Tuning a Nanobody Against an Archaeal RNA-Binding Protein

The target is an RNA-binding protein from a Thermoplasmata archaeon, and the binder is a nanobody.

Target sequence: MATGPAHVLEQALHQRVSLVLKDGRTISGELLGMDEHLNLVLDHSEETTAERTRRLGRLIVRGSSITSLFAPGGMPAKAP
Starting binder sequence: EVQLQASGGGLVQPGGSLRLSCAASGITVSYAQMSWYRQAPGKQREVVATILRSGSTKYQDSVEGRFTISRDMAKNTVYLQMNSLKPEDTAVYFCNALGMGGSIAEYWGQGTQVTVSS

Structure prediction before any mutation:
Amino acid sequence: MATGPAHVLEQALHQRVSLVLKDGRTISGELLGMDEHLNLVLDHSEETTAERTRRLGRLIVRGSSITSLFAPGGMPAKAP
Amino acid sequence: EVQLQASGGGLVQPGGSLRLSCAASGITVSYAQMSWYRQAPGKQREVVATILRSGSTKYQDSVEGRFTISRDMAKNTVYLQMNSLKPEDTAVYFCNALGMGGSIAEYWGQGTQVTVSS
């Protein structure tokens, strides 16, 4: 089985993931969609800093802005 | 205007097969992430199968090995082949398109009823 970054994300589709961006921000959210360039659509997303957590809703994260990603847990998808 | 038209539902005995079709207009199916969702009475809508723009597929654990999502570029149509159907597969099935171009655009089709009963 191929285990590149795109395949790891495919396994996390419809699950909650956490991203560390190149500017140091941490964003978490449900992985609603992805493309072959690792551009991601997150839903119910939150930005976390040392000072607070902000709710950001639905957003696109460009693959080029991601430093790390974490995909905890299995897959039961919750429908919107 | 984007339209997704789901069809192919029906009544079938356990162990039977059905193929659902989702004919798209206003969007090219290979340019979007396409999914099938289902909703049983009294339950939340859940994703069943997704085909990514790349063609890679992902399935809910309960249907993997029994259901296959595919697309036909010539007909601009997405299919869900459902084999070895079980009573718990009874639900209204919905086609979904997620556009990821310059902005996010999500589209839903009308549902098609699948009923599996002995």

Nothing here has been measured in a laboratory: the structures and the effects on binding are all computational predictions.

The first mutant carries Y59V, in the second complementarity-determining loop (CDR2) of the binder; numbering runs sequentially along each chain. Tyr59 makes no steady contact with the target. If Y59V is tested, it should come out ahead of the starting design, according to the prediction, and it becomes the baseline. Val59 touches nothing on the target either. The nearby binder residue Lys58 changes its contact with target Leu13, from side-chain packing to a hydrogen bond with the backbone. The contacts offer no firm explanation for the gain.

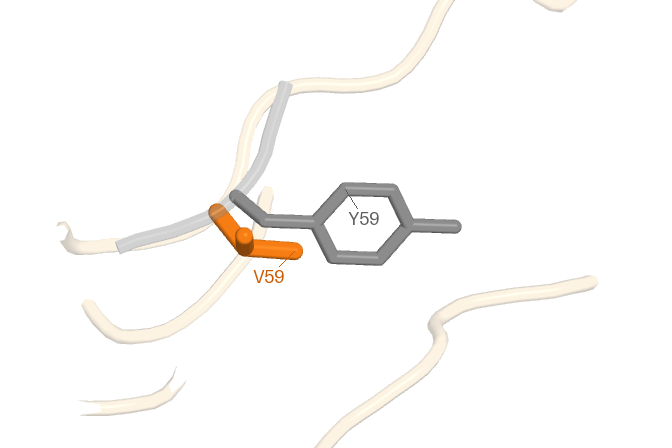
Y59V in close-up, with the old side chain gray and the new one orange; no target residue, which would be blue, lies close enough to be drawn. Only one of the repeated predictions is pictured each time, with dashes for its possible hydrogen bonds; only those that persist from model to model count as bonds in the text.

The next mutant carries Q33F, in CDR1. In the baseline, the side chain of Gln33 hydrogen-bonds to the backbone of target Leu32 and Met34. Here is what Q33F does to this binder: it is predicted to lower affinity, so the baseline stays. Phe33 packs on target Gly33 and Met34, but its nonpolar side chain cannot make hydrogen bonds like those of Gln33, which probably accounts for the loss. Binder Met100 also gives up its packing on the same two target residues.

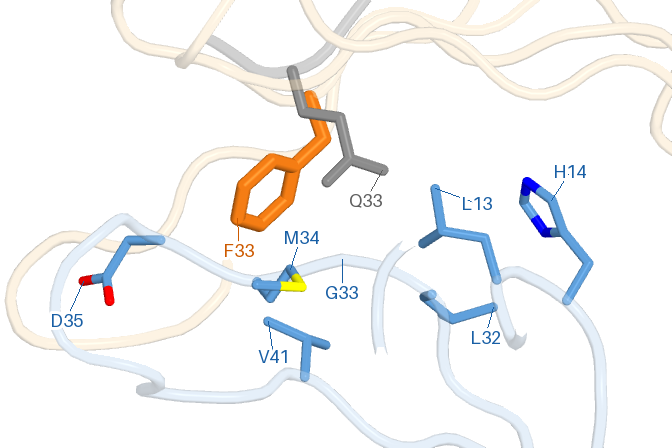
Q33F, shown with target residues including Leu32, Gly33 and Met34.

Three substitutions come together next: R53T and V59Y in CDR2, and S103G in CDR3. Arg53 forms a salt bridge with target Glu36, while Val59 and Ser103 have no steady contact. Checked computationally, the triple mutant looks like a large downgrade, and the baseline is kept. Thr53 loses hold of the target, Tyr59 grazes His14, and Gly103 grazes Asp35. Threonine carries no charge to pair with Glu36, which may contribute, but the three effects cannot be separated here.

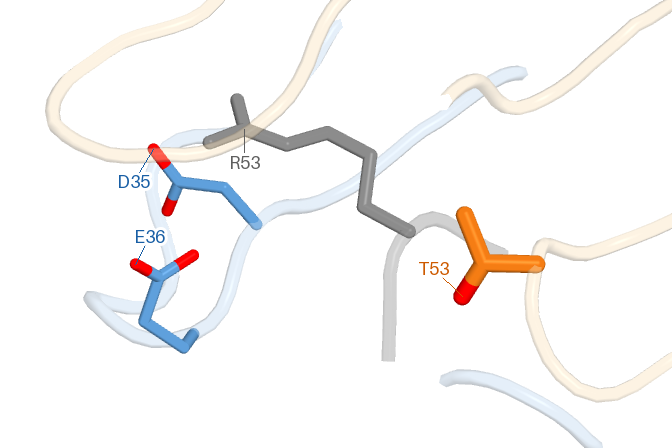
R53T, one of three substitutions in this mutant, beside target Asp35 and Glu36.

The next mutant combines L52A and S56G, both in CDR2. Leu52 packs on target Glu10 and Met34, and Ser56 makes light contact with Glu10. In this variant, the predicted bond with the target is much weaker than in the baseline, which therefore remains. The model does not settle on a reliable arrangement of the complex, so no new contacts can be read. Both substitutions shrink the side chain, and the lost packing surface is a plausible cause, though neither change is tested alone.

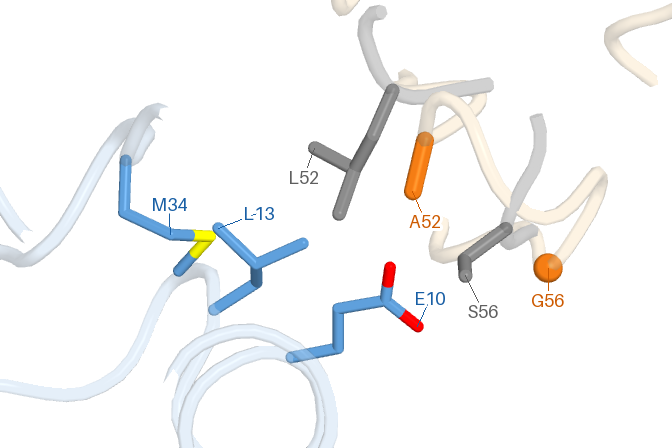
L52A and S56G, with target Glu10, Leu13 and Met34.

K58M changes a single CDR2 residue. Lys58 packs on target Gln11, and its side chain hydrogen-bonds to the backbone of Leu13. Introducing K58M into the binder is predicted to lower its affinity for the target, and the baseline is unchanged. Met58 packs on Glu10 and Gln11 but no longer bonds to Leu13. Methionine is similar in length to lysine but has no charge, so the missing polar contact is the likely cost.

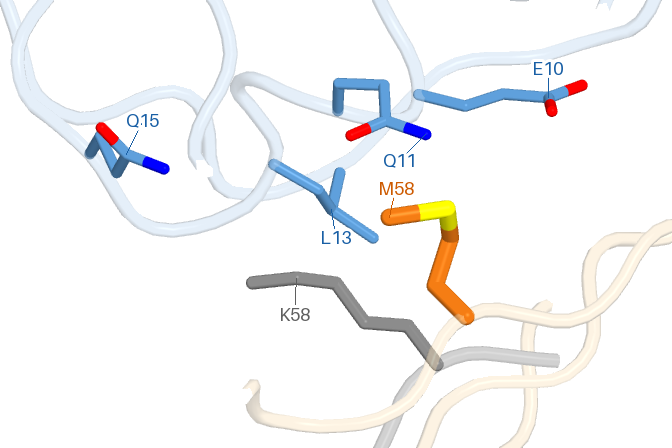
K58M, with target Glu10, Gln11, Leu13 and Gln15.

Another triple mutant carries T50I and S56D in CDR2 and L98F in CDR3. Thr50 packs on target Leu13 and hydrogen-bonds to His14, Ser56 lightly touches Glu10, and Leu98 packs on Leu32. The prediction for T50I, S56D and L98F together is that they make the binder hold the target far worse, so the baseline stands. With no dependable model of the mutant complex, its contacts are unknown. Asp56 would bring a negative charge close to the negative Glu10, a possible source of repulsion, but the damage cannot be assigned to one substitution.

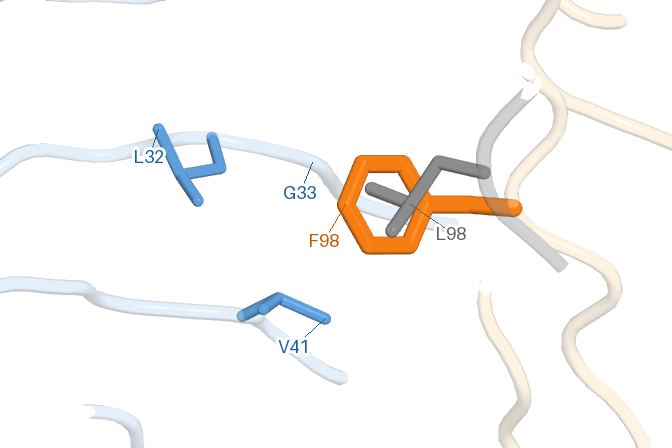
L98F, one of three substitutions in this mutant, with target Leu32, Gly33 and Val41.

L98M and E106D both fall in CDR3. Leu98 packs on target Leu32, and Glu106 forms a salt bridge with Arg58. If L98M and E106D are tested together, they should come out far behind the baseline, which is retained. Yet Met98 still packs on Leu32 and adds Val41, and Asp106 keeps the salt bridge with Arg58. These contacts do not explain the predicted loss, and the pair leaves open which substitution is responsible.

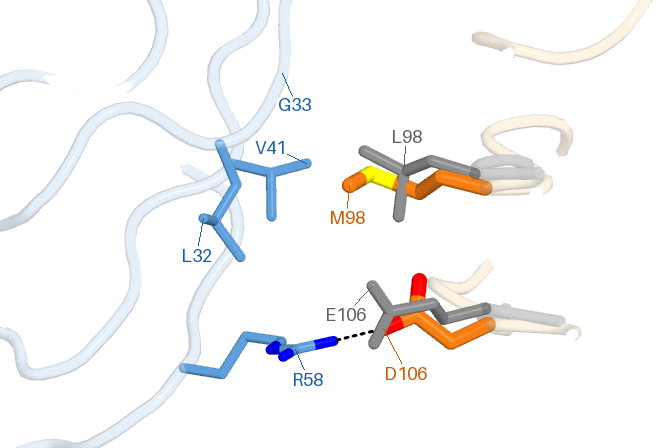
L98M and E106D, with target Leu32, Gly33, Val41 and Arg58.

The next mutant joins Q33A in CDR1, K58D in CDR2 and I104A in CDR3. Gln33 and Lys58 make the backbone hydrogen bonds already described, and Ile104 packs on target Val41, Arg58, Leu59 and Ile60. Here is what the three do to this binder: they are predicted to lower affinity sharply, and the baseline stays in place. No trustworthy pose emerges from which to read contacts. Alanine offers much less nonpolar surface than isoleucine, which may be part of the reason, but all three sites change at once.

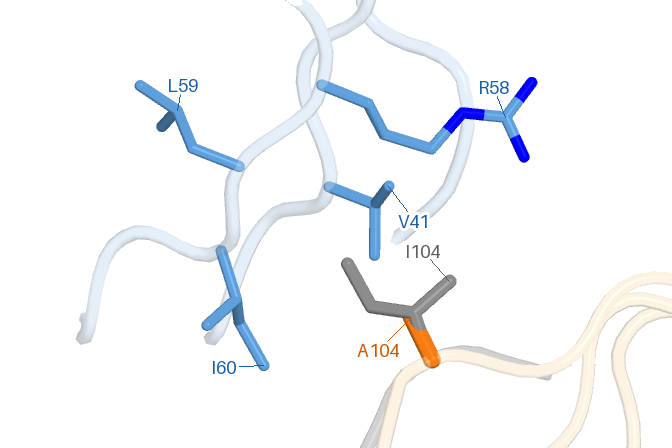
I104A, laid onto the earlier design's pose, with target Val41, Arg58, Leu59 and Ile60.

S54Y and S56T are neighboring substitutions in CDR2. Ser54 has no steady contact with the target, and Ser56 only brushes Glu10. Checked computationally, the double mutant looks like an upgrade, and it becomes the new baseline. Tyr54 packs on target Glu10, Asp35 and Glu36 and hydrogen-bonds to Glu10, while Thr56 now packs on Glu10. The larger side chains probably help by filling space that the serines left open, though the pair must share the credit.

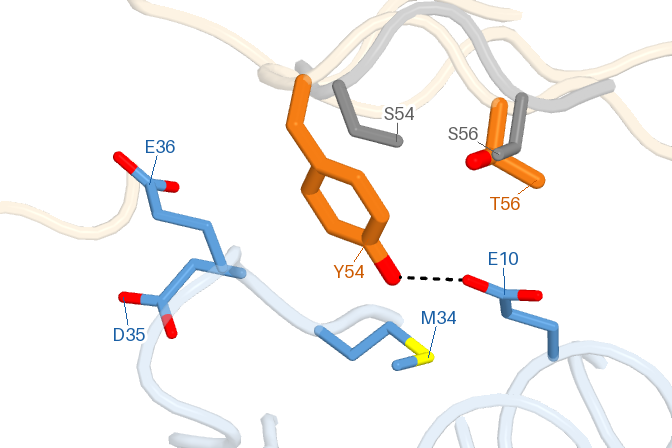
S54Y and S56T, with target Glu10, Met34, Asp35 and Glu36.

With Tyr54 in place, R53T is tried alone. Arg53 forms salt bridges with target Asp35 and Glu36. In the R53T variant, the predicted bond with the target is about as strong as in the baseline, so the substitution is not carried forward. Thr53 makes a hydrogen bond to Glu36. That polar contact may compensate for the lost charge pairing, at least in this version of the binder.

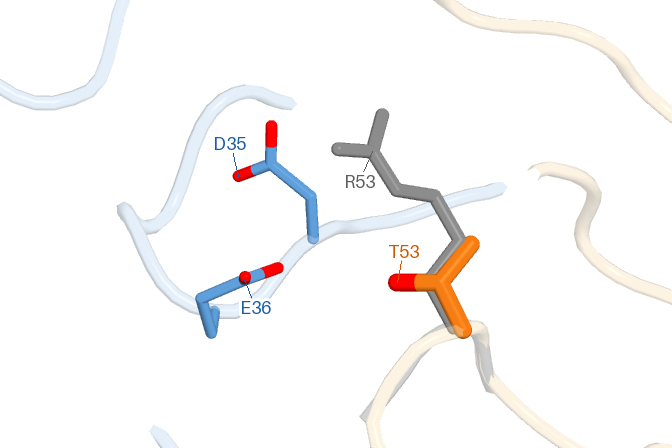
R53T in the Tyr54 background, with target Asp35 and Glu36.

Q33F returns, now on the baseline with Tyr54 and Thr56. Gln33 still bonds to the backbone of target Leu32 and Met34. Introducing Q33F is predicted to lower the binder's affinity for the target, and the baseline remains. Phe33 again packs on Gly33 and Met34. Around it, contacts trade places: Leu52 gains Leu13 but loses Glu10, and Met100 gains Asn39 but loses Gly33. The likely cost is once more the polar bonding that phenylalanine cannot supply.

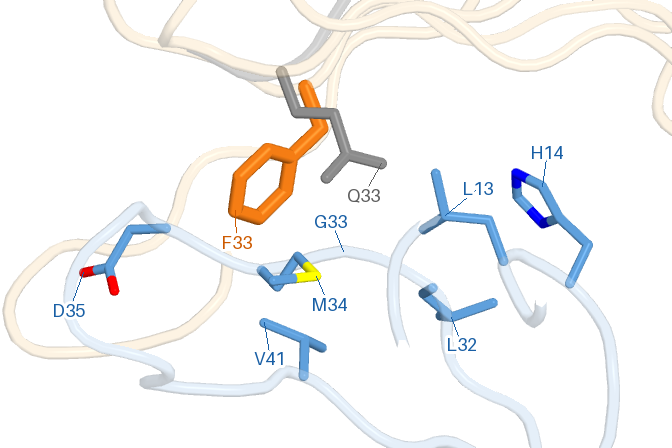
Q33F in the Tyr54 background, with target residues including Leu32, Gly33 and Met34.

The next mutant pairs Q33F with V59Y. Gln33 has the same backbone bonds as before, and Val59 has no steady contact. The prediction for Q33F and V59Y together is that they make the binder hold the target far worse, and the baseline is kept. Phe33 packs as it did before, and Tyr59 makes no steady contact. Met100 loses Gly33 and Met34 while gaining Ile60. The missing Gln33 bonds fit the direction of the result, but the contribution of Tyr59 cannot be isolated.

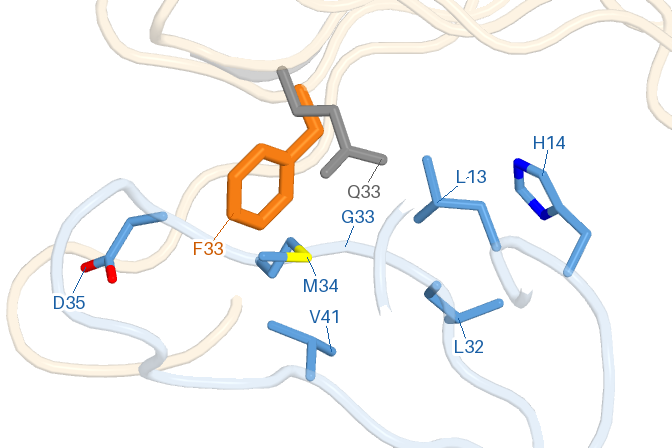
Q33F, here paired with V59Y, with target residues including Leu32, Gly33 and Met34.

S103G now appears alone in CDR3, where Ser103 lightly touches target Ile60. If S103G is tested, it should come out far behind the baseline, which stays. Gly103 has no steady contact, and the whole binding pose shifts. Gln33 loses its bond to Met34, Leu52 its packing on Met34, and Tyr54 its hydrogen bond to Glu10. New contacts form elsewhere, including binder Tyr37 with target Leu32 and Arg58. Glycine is the most flexible residue, so a looser loop may underlie the shift.

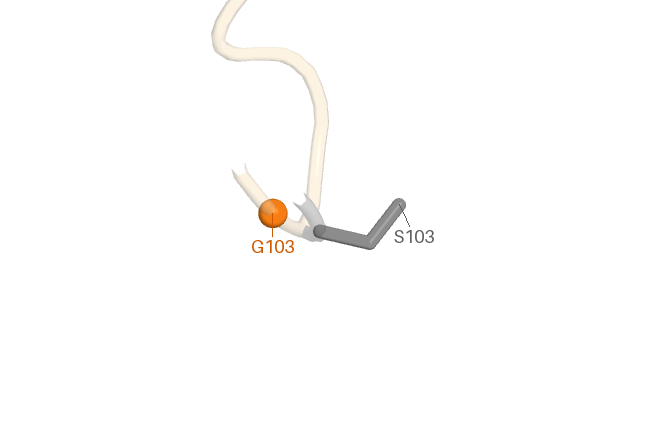
S103G, with the old binder laid onto the new pose; no target residue is close enough to be drawn.

Y54R tests a different side chain at a CDR2 position where Tyr54 packs on target Glu10, Asp35 and Glu36 and hydrogen-bonds to Glu10. Here is what Y54R does to this binder: it is predicted to lower affinity by a large margin, leaving the baseline unchanged. Arg54 forms a salt bridge with Glu10, but the packing on all three acidic residues disappears, as does that of Thr56 on Glu10. Charge pairing alone apparently does not replace the tyrosine's broad contact.

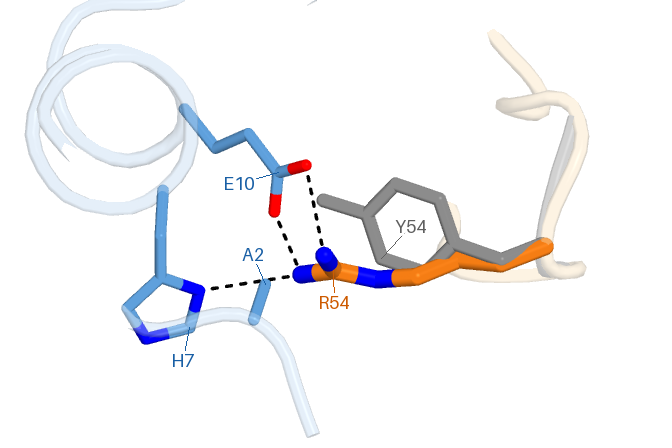
Y54R, with the old binder laid onto the new pose and target Ala2, His7 and Glu10 drawn.

V59Y, G99L and S103G are combined next, the first in CDR2 and the others in CDR3. Val59 and Gly99 have no steady contact, and Ser103 lightly touches target Ile60. Checked computationally, the triple mutant looks like an upgrade and becomes the new baseline. None of the three new residues holds the target steadily. Elsewhere, Lys58 adds packing on Leu13 and Met100 on Asn39, while Leu52 loses Glu10. The contacts do not fully explain the gain. Since S103G alone was predicted to be harmful, its effect evidently depends on its companions.

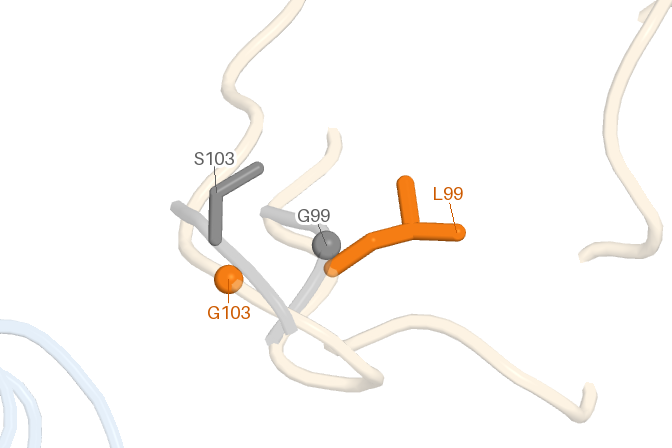
G99L and S103G, from a mutant that also carries V59Y; no target residue is close enough to be drawn.

Q33S and T50Y form the next pair. Gln33 bonds to the backbone of target Leu32 and Met34, and Thr50 packs on Leu13 and hydrogen-bonds to His14. In this variant, the predicted bond with the target is much weaker than in the baseline, which is retained. The predicted complex is too uncertain to yield contacts. Serine is polar but shorter than glutamine, so it may not reach the same partners; the bulk of Tyr50 could also matter, and the pair does not separate them.

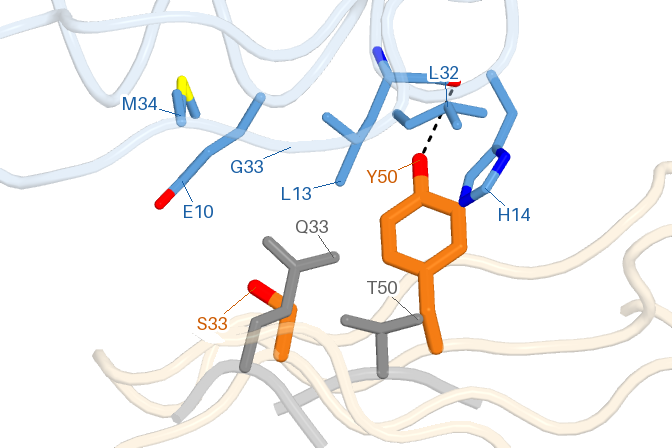
Q33S and T50Y, with target residues including Leu13, His14, Leu32 and Met34.

Y54S and T56S restore the original serines in CDR2, and I104V trims a CDR3 side chain. Tyr54 and Thr56 contact the acidic target residues described above, and Ile104 packs on Val41, Arg58, Leu59 and Ile60. Introducing all three is predicted to lower the binder's affinity for the target, so the baseline stays. Ser54 barely reaches Glu10, Ser56 hydrogen-bonds to it, and Val104 keeps only Val41 and Ile60. Smaller side chains giving less contact is a reasonable explanation, shared among the three.

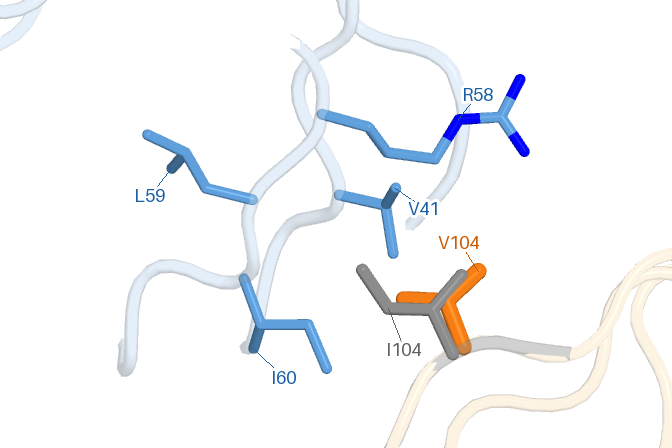
I104V, one of three substitutions in this mutant, with target Val41, Arg58, Leu59 and Ile60.

Q33F is tried on the current baseline, where Gln33 keeps its bonds to the backbone of target Leu32 and Met34. The prediction for Q33F is that it makes the binder hold the target far worse, and the baseline is not replaced. Phe33 packs on Gly33 and Met34. Leu52 trades Met34 for Leu13, and Tyr54 loses its packing on Glu36. The loss of the polar side chain again offers the simplest explanation.

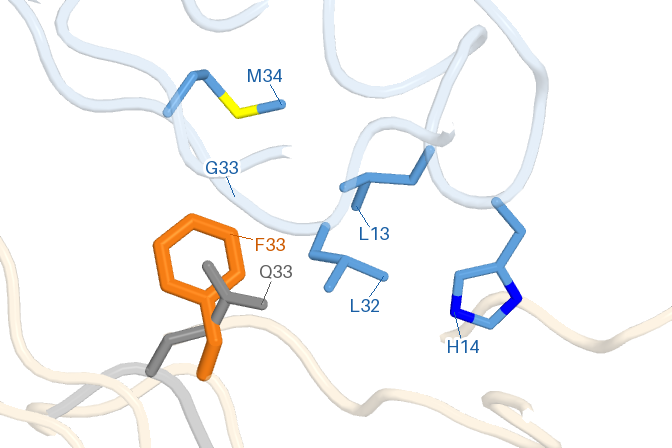
Q33F in the background with Leu99 and Gly103, with target Leu13, His14, Leu32, Gly33 and Met34.

The best design overall is therefore the mutant that introduced V59Y, G99L and S103G on top of S54Y and S56T. Because position 59 has returned to tyrosine, it differs from the starting binder at four positions: 54, 56, 99 and 103. Its predicted improvement over the start is large.

Best binder sequence: EVQLQASGGGLVQPGGSLRLSCAASGITVSYAQMSWYRQAPGKQREVVATILRYGTTKYQDSVEGRFTISRDMAKNTVYLQMNSLKPEDTAVYFCNALLMGGGIAEYWGQGTQVTVSS

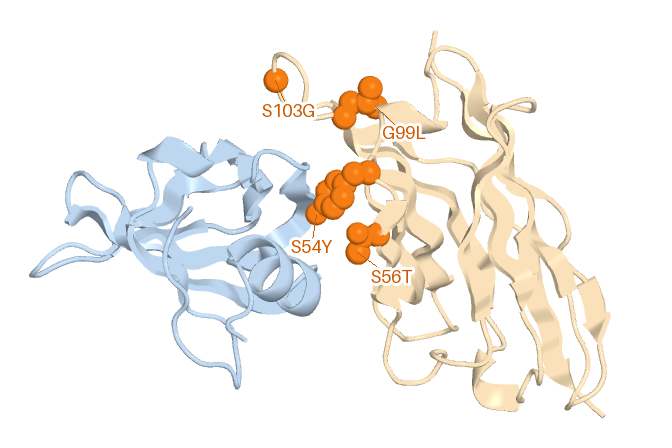
The whole complex, with the target pale blue, the binder pale orange, and the side chains that differ from the starting design as orange spheres.

Taken together, the predictions favor a binder that meets three kinds of surface on this target. The first is the acidic group Glu10, Asp35 and Glu36. Here they favor Tyr54, with Thr56 beside it. Arginine at 54 does badly alone, and serine there belongs to a losing combination. At position 53, arginine and threonine come out about level once Tyr54 is present.

The second is the exposed backbone of Leu32 and Met34, together with that of Leu13. Position 33 calls for a polar side chain that can reach it, and glutamine is the only one that holds up: phenylalanine loses every time, and alanine and serine appear only in losing combinations. Position 58 favors lysine over methionine, while aspartate is tested only in company.

The third is the nonpolar surface around Leu32, Val41, Leu59 and Ile60, bordered by Arg58. Leu98, Met100 and Ile104 cover it, and Glu106 pairs with Arg58. Trimming Ile104 accompanies losses, but never alone. The same caution applies to changes at Thr50, Leu52, Leu98 and Glu106, while Met100 is never varied.

Positions 59, 99 and 103 make little or no direct contact, yet they matter in combination. Gly103 is predicted to be harmful alone but acceptable alongside Tyr59 and Leu99, so such positions are best judged together. The main things to avoid are a nonpolar residue at 33, a loss of the aromatic ring at 54, and the assumption that a new salt bridge or more packing guarantees better predicted binding.